A binder for this site on a phage tail protein faces a mixed chemical problem. Strands and loops expose hydrophobic side chains beside polar backbone groups, and a helical partner has to cover the former while leaving the latter with hydrogen-bonding partners.

Target sequence: MKIKQIYFYDGTPFLVVENKDGELNYPKEQWTDIAPPDGLYAPIHFDGKKWIGTSYEEWLEQQPKFEVEEVPDDKDVLIADLTLQLMETQNTVVNLQNDMANLTLQVLESDINA

Starting minibinder, 76 residues: SNRMRRTVEKAERAGSLSEMADFLIELVEENDDADLLYAALRRIGRAAEHIEHPYRREQSRTLIRQLFRIVDAAAN

In silico complex, binder last:
């Protein structure tokens, strides 16, 4: 199975997969195989020759404010659940790091006693 | 295998969206075990959530989502 990486002119990556006949079915939308440079801020676009991005300052002014908390929707509930899971995972990592340190000491003691 | 693990690690450490995509494509093209591929994609997806740059983080999510669909279609 062959996969080819392309980019729509808005900067969205897209993977073209060969069909059963071994042909790549390219999308109808405008695309390029030239990757956007790293560090561009959205919105970005390809003008036919090069990628054009937004300055950091303009991008920052376009960001929605997240200070207003109204009635939670399904996305907000999901984000809160994922945040709690992330916090639990971080605590688990810390505990594993402590367990690894203790296991290292036990391995050293086993080498001496063996 | 050790080669699959190395490819996953390279995708996690990729310095650009294009480089990440190259390693992800290599991973999917060279492996035919859907369960291993799902696990690898989930691992890389978790690492991608730590990407600071918002465009790159969002497009990494898009890329990984597309690969999940490709693997799922090939498995069915």
């Amino acid at each position: 199975m062959k996969i080819k990486q392309i980019y729509f002119y808005d900067g969205t990556p897209f993977l073209v997969v060969e069909n059963k006949d071994g042909e790549l079915n390219y999308p109808k939308e405008q695309w390029t195989d030239i990757a956007p440079p790293d560090g561009l801020y959205a919105p970005i676009h390809f003008d036919g020759k090069k990628w054009i991005g937004t300055s950091y300052e303009e991008w920052l002014e376009q960001q929605p404010k997240f200070e207003v908390e109204e009635v939670p929707d399904d996305k907000d509930v999901l984000i809160a659940d994922l945040t709690l899971q992330l916090m639990e995972t971080q605590n688990t990592v810390v505990n594993l790091q402590n367990d690894m340190a203790n296991l290292t000491l036990q391995v050293l003691e086993s080498d001496i006693n063996a | 295998s050790n080669r699959m693990r190395r490819t996953v690690e390279k995708a996690e450490r990729a310095g650009s969206l294009s480089e990440m995509a190259d390693f992800l494509i290599e991973l999917v093209e060279e492996n035919d075990d859907a369960d291993l591929l799902y696990a690898a994609l989930r691992r890389i997806g978790r690492a991608a959530e730590h990407i600071e740059h918002p465009y790159r983080r969002e497009q990494s999510r898009t890329l990984i989502r597309q690969l999940f669909r490709i693997v799922d279609a090939a498995a069915n």

All structures and binding outcomes here are computed predictions, not measurements. Mutations are named by binder position, and each design is made from, and compared with, the best so far, called the working design.

## Design 1: S18Y+H53L

Binder Ser18 grazes target Gln5, Tyr7 and Ala35, while the binder's loop residue His53 hydrogen-bonds to the backbone of target Gly39 and Leu40 and rests against Tyr41. Predicted affinity decreases, and no reliable binding mode emerges. Leucine's side chain cannot form those hydrogen bonds, although the bulky tyrosine may also contribute.

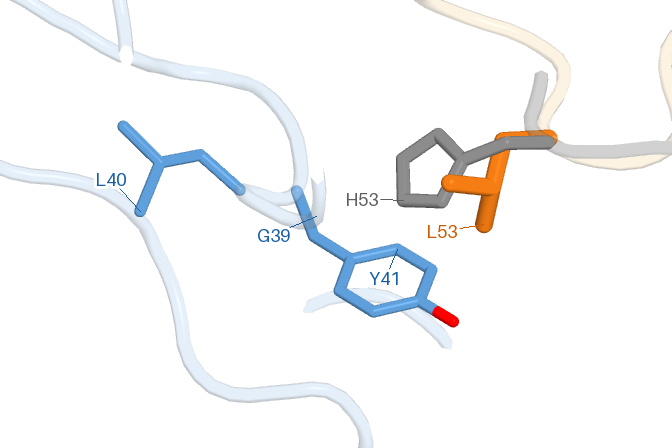
H53L overlaid on the earlier pose, with the old side chain gray, the new one orange, and target Gly39, Leu40 and Tyr41 blue. Throughout, dashed lines are the polar contacts of just the one model drawn; the text follows the consensus of the predictions, so the two can differ.

## Design 2: D22H+E29V

On binder helix 2, Asp22 has no steady partner, and Glu29 contacts target Ile3 and hydrogen-bonds to its backbone. The design scores about level with the working design and is not kept. Valine still touches Ile3, suggesting that the hydrogen bond is dispensable.

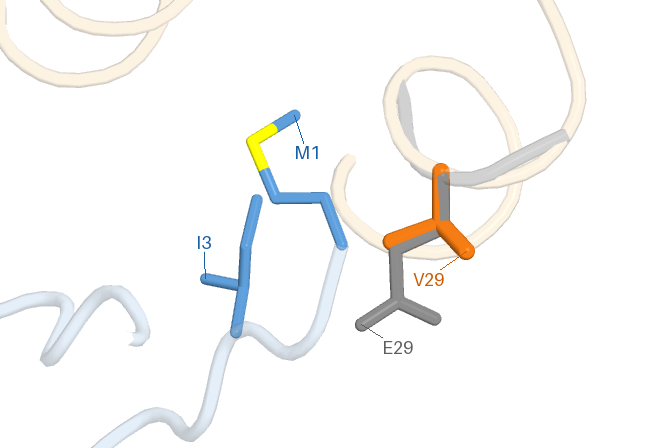
E29V beside target Met1 and Ile3.

## Design 3: S18F+L67W

Binder Ser18 makes only glancing contacts, whereas Leu67 on helix 4 lies against target Leu15. A large predicted loss follows, leaving the binder's placement uncertain. Either aromatic ring could crowd the target's strands.

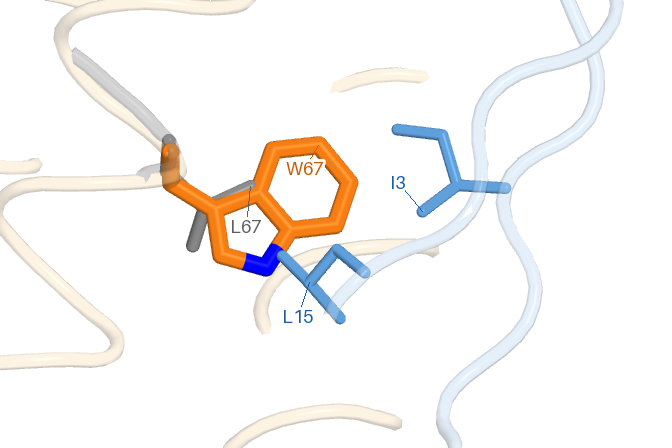
L67W overlaid on the earlier pose, near target Ile3 and Leu15.

## Design 4: Y55Q+I70N

At one end of binder helix 4, Tyr55 touches target Ile44 and hydrogen-bonds to the Gly11 backbone; toward the other, Ile70 meets target Met1, Leu15 and Val17. The modelled interface deteriorates and loses its defined arrangement. Both mutations trade hydrophobic surface for an amide, a plausible cost at either position.

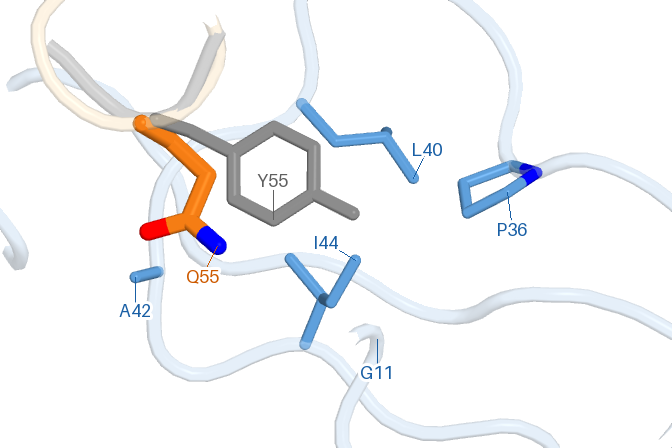
Y55Q overlaid on the earlier pose, near target Gly11, Pro36 and Ile44.

## Design 5: E29S+I70Y

These mutations replace binder Glu29, the partner of target Ile3, and Ile70, which covers target Met1, Leu15 and Val17. Predicted affinity is essentially unchanged, and the working design stands. Tyrosine reaches target Ile3, Leu15 and Val17, while serine only brushes Ile3. The binder shifts, losing hydrogen bonds to target Gly11 and Gly39 but forming a possibly compensating salt bridge from its Arg56 to target Asp38.

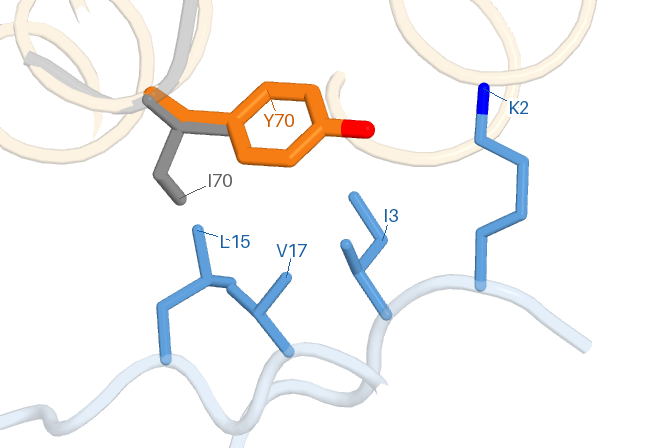
I70Y beside target Ile3, Leu15 and Val17.

## Design 6: D22Q+I70F

Binder Asp22 lacks a regular contact, and Ile70 occupies the hydrophobic patch around target Leu15. The pair scores far below the working design, with no dependable model of the complex. Histidine and tyrosine are tolerated at these respective positions in other combinations, so neither charge removal nor ring size explains the loss.

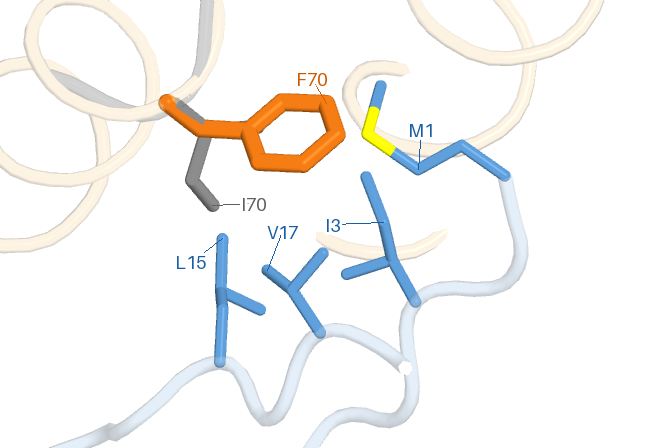
I70F overlaid on the earlier pose, near target Met1, Leu15 and Val17.

## Design 7: I70V

This mutation removes one carbon from binder Ile70, where it meets target Met1, Leu15 and Val17. It is predicted to weaken binding, and the binding mode becomes uncertain. Valine probably reaches too little of the patch.

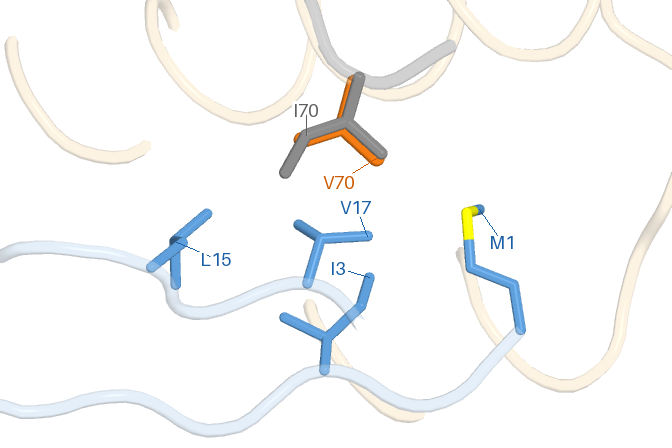
I70V with target Met1, Ile3, Leu15 and Val17.

## Design 8: S18Y+E29G

Both mutations fall on binder helix 2, where Ser18 skims target Gln5 and Tyr7 and Glu29 engages target Ile3. Predicted affinity decreases sharply, and the binder finds no settled position. Every aromatic tried at position 18 accompanies a loss, hinting at limited room, but none is tested alone, and glycine may also loosen the helix.

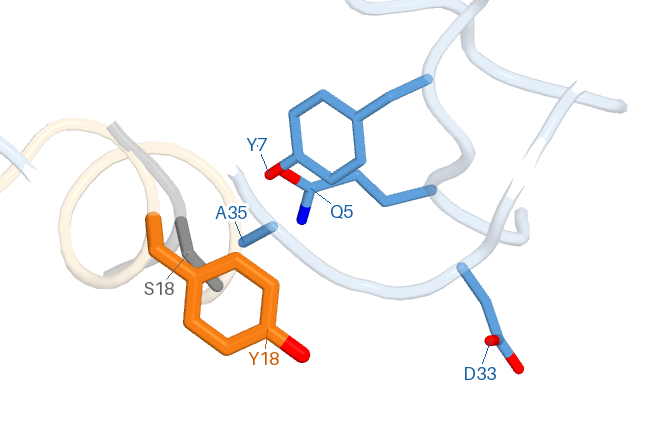
S18Y overlaid on the earlier pose, near target Gln5, Tyr7 and Ala35.

## Design 9: I25W

Ile25, on binder helix 2, rests on target Ile3 and Leu15. With tryptophan there, the modelled interface deteriorates severely. No trustworthy contacts remain to inspect, but the indole is probably too large to fit between helix and strands.

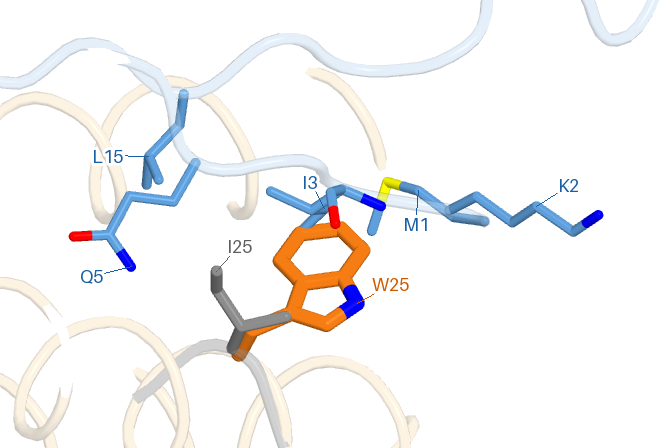
I25W overlaid on the earlier pose, near target Ile3, Gln5 and Leu15.

## Design 10: Q59N

Gln59 on binder helix 4 leans against target Pro13. Shortening it makes little predicted difference, and the mutation is set aside. Asparagine keeps the proline contact, which may suffice, although binder His53 loses its hydrogen bond to target Gly39.

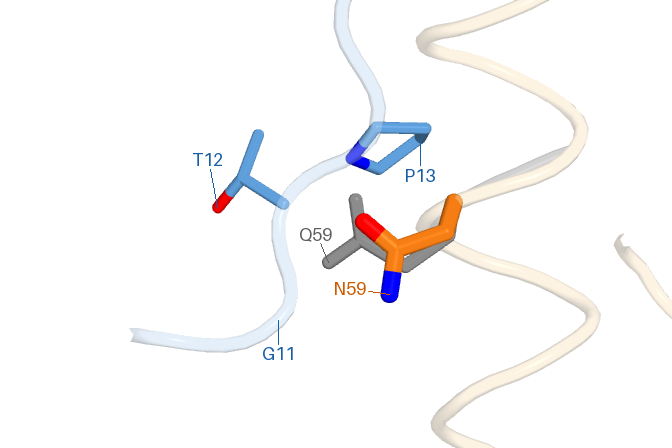
Q59N beside target Gly11, Thr12 and Pro13.

## Design 11: L63F

Leu63, midway along binder helix 4, contacts target Leu15. The phenylalanine variant scores below the working design and cannot be placed reliably. Both side chains are hydrophobic, so size or shape is the likely difficulty.

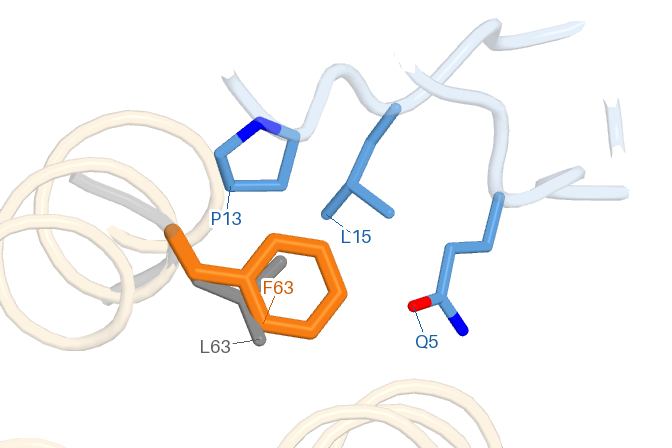
L63F overlaid on the earlier pose, near target Gln5, Pro13 and Leu15.

## Design 12: S16R

Ser16, in a binder loop, just reaches target Asp38. Predicted affinity holds roughly steady, so serine stays. Arginine lies against Asp38 in a shifted complex, but the opposite charges bring no evident benefit.

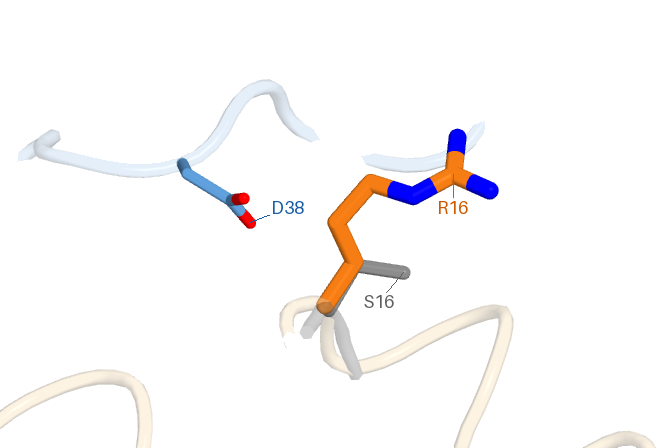
S16R beside target Asp38.

## Design 13: E29G+I70V

Binder Glu29 loses the side chain that engages target Ile3, and Ile70 is trimmed where it meets target Leu15 and Val17. The result is a predicted loss with an ill-defined complex. I70V alone does likewise, so glycine need not be responsible.

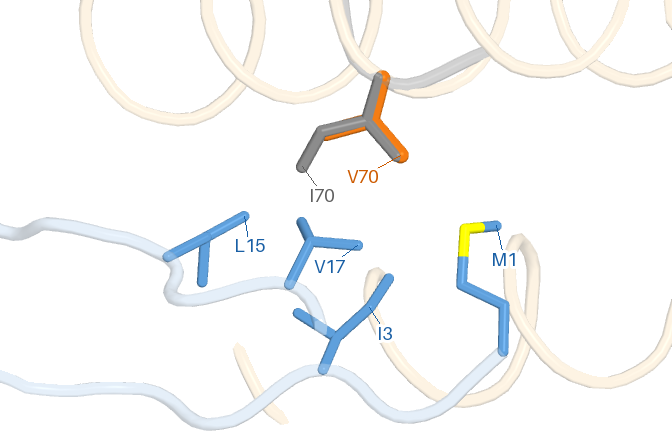
I70V overlaid on the earlier pose, near target Met1, Leu15 and Val17.

## Design 14: H53N+Y55F

Binder His53 hydrogen-bonds to the target backbone at Gly39 and Leu40, and binder Tyr55 does so at Gly11. The modelled interface improves, making this the working design. Asparagine keeps the Leu40 bond and the contact with target Tyr41. Phenylalanine gives up its predecessor's bond but nestles against target Gly11, Ala42 and Ile44, and binder Ile70 now also reaches target Ile3. A closer fit may explain the gain, though neither mutation can be credited alone.

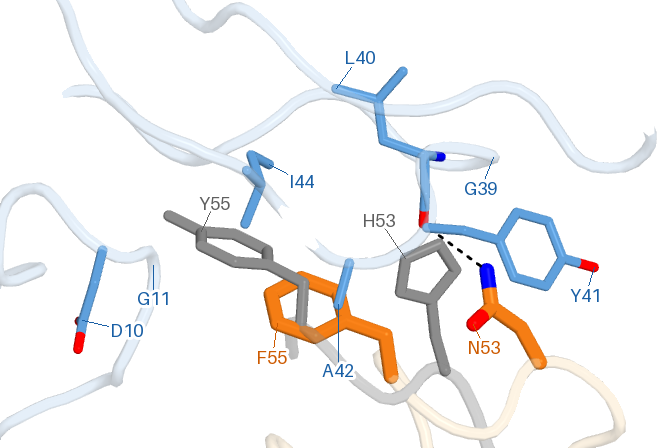
H53N+Y55F among target Gly11, Leu40, Tyr41, Ala42 and Ile44.

## Design 15: R43V+R46P

On binder helix 3, Arg43 touches target Leu105 and Arg46 touches target Asn98. The design scores about the same and is not adopted. Neither replacement holds a steady contact, and the binder shifts, bringing its Ile25 to target Gln5 and its Glu29 to target Lys2. The arginine contacts appear replaceable at this stage.

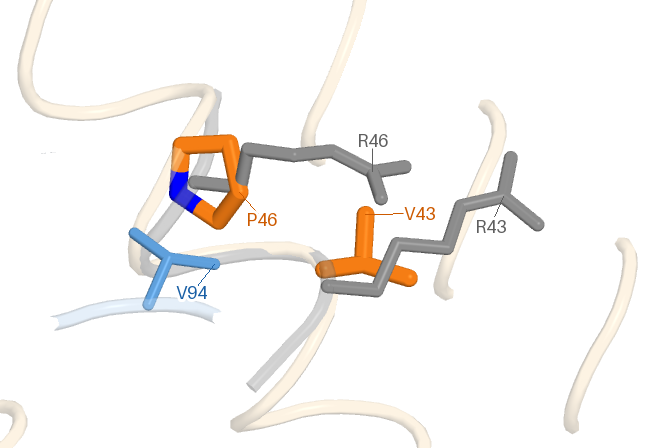
R43V+R46P near target Val94.

## Design 16: L67A

Binder Leu67 is one of several helix 4 residues against target Leu15. Predicted affinity increases, and the mutation is carried forward. Alanine hardly reaches Leu15, but binder Leu17 now meets target Tyr7, and binder Ser18 hydrogen-bonds to target Gln5. Removing bulk may let helix 2 settle against the strands, consistent with the loss in the design containing L67W.

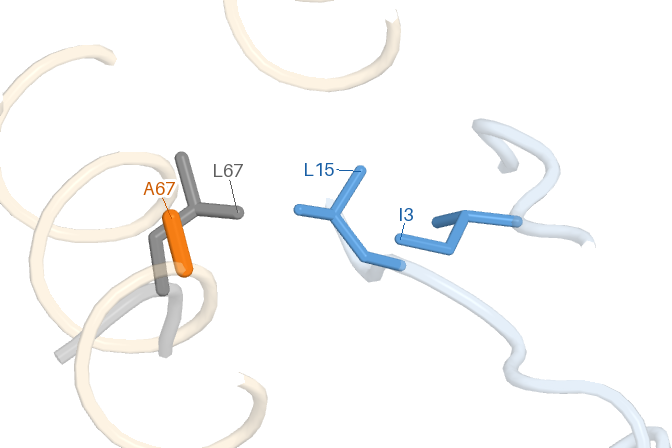
L67A beside target Ile3 and Leu15.

## Design 17: L36K+F55Y

Leu36 on binder helix 3 touches target Leu108, and binder Phe55, here reverted to tyrosine, rests on target Ala42 and Ile44. The pair brings a predicted gain and joins the working design. Lysine has no steady partner, while tyrosine regains the backbone bond to target Gly11 and contacts Pro36 and Ile44.

Along the target's helical stretch, Asp81 forms a salt bridge with binder Arg42, Asp76 meets binder Glu49, and Leu84 meets binder Phe68, although a few contacts elsewhere lapse. Releasing target Leu108 may favor this arrangement, but the two mutations' effects cannot be separated.

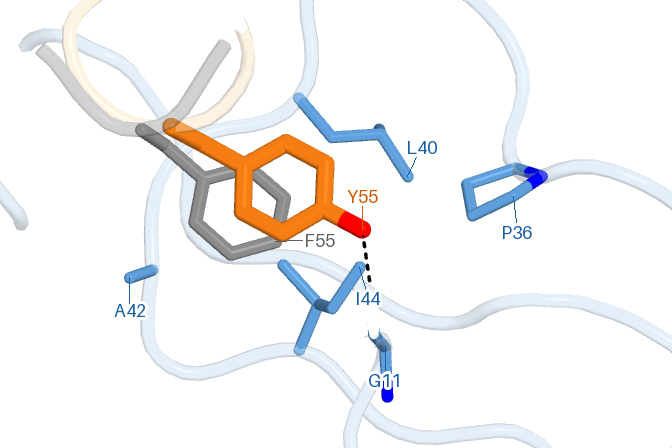
F55Y among target Gly11, Pro36, Ala42 and Ile44.

## Design 18: R57Y

Arg57 on binder helix 4 has no persistent target contact. Its replacement is predicted to weaken binding and is not retained. Tyrosine also finds no partner, yet the complex shifts: binder Arg42 leaves target Asp81 and Leu84, and binder Tyr38 leaves target Glu88. The effect is presumably indirect.

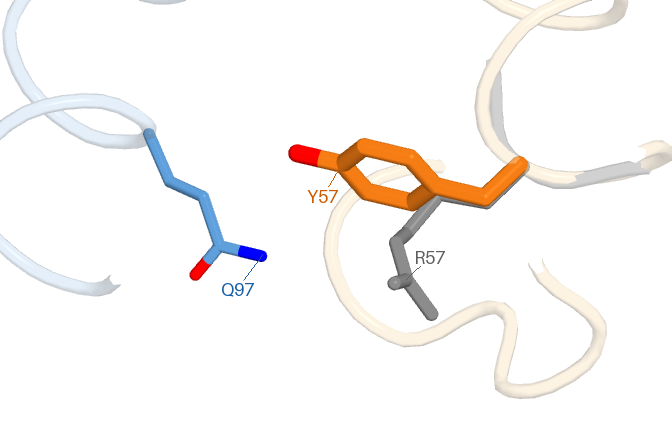
R57Y near target Gln97.

## What the predictions favor

The best overall is design 17, which carries L36K+H53N+L67A, scores far above the starting design and has a confidently modelled interface.

Final sequence: SNRMRRTVEKAERAGSLSEMADFLIELVEENDDADKLYAALRRIGRAAEHIENPYRREQSRTLIRQAFRIVDAAAN

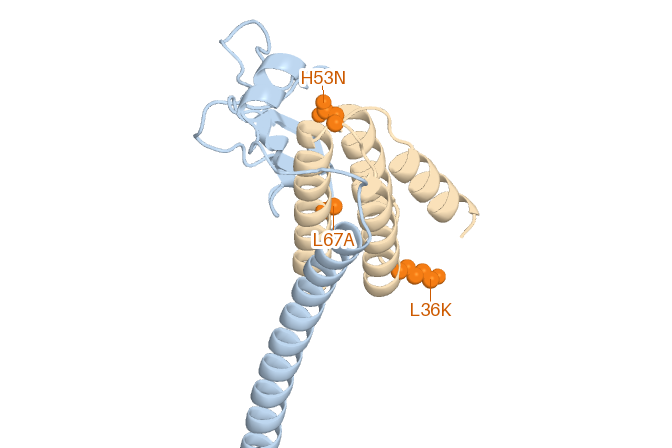
The final complex, with the target pale blue, the binder pale orange and side chains that differ from the start as orange spheres.

The predictions favor closely fitted aliphatic side chains over target Ile3, Leu15 and Val17: binder Ile25, Leu63 and Ile70, with a small alanine at 67. Around this patch, binder Gln66 hydrogen-bonds to the target backbone at Pro13 and Leu15, and a compact polar residue at binder position 53 does so at Leu40. Position 55 suits an aromatic ring against target Ile44, whereas position 29 appears able to spare its hydrogen bond.

The target's helical stretch offers a second surface, where binder Arg42 and Arg46 pair with target Asp81, and binder Ile64 and Phe68 cover target Leu84. This surface is inferred mainly from the final model's contacts.

The predictions argue against aromatic bulk at binder positions 25 and 63 and, less certainly, at 18 and 67. They also disfavor shortening Ile70, where rings give mixed results, and replacing Arg57 with tyrosine, even though that position makes no steady contact with the target.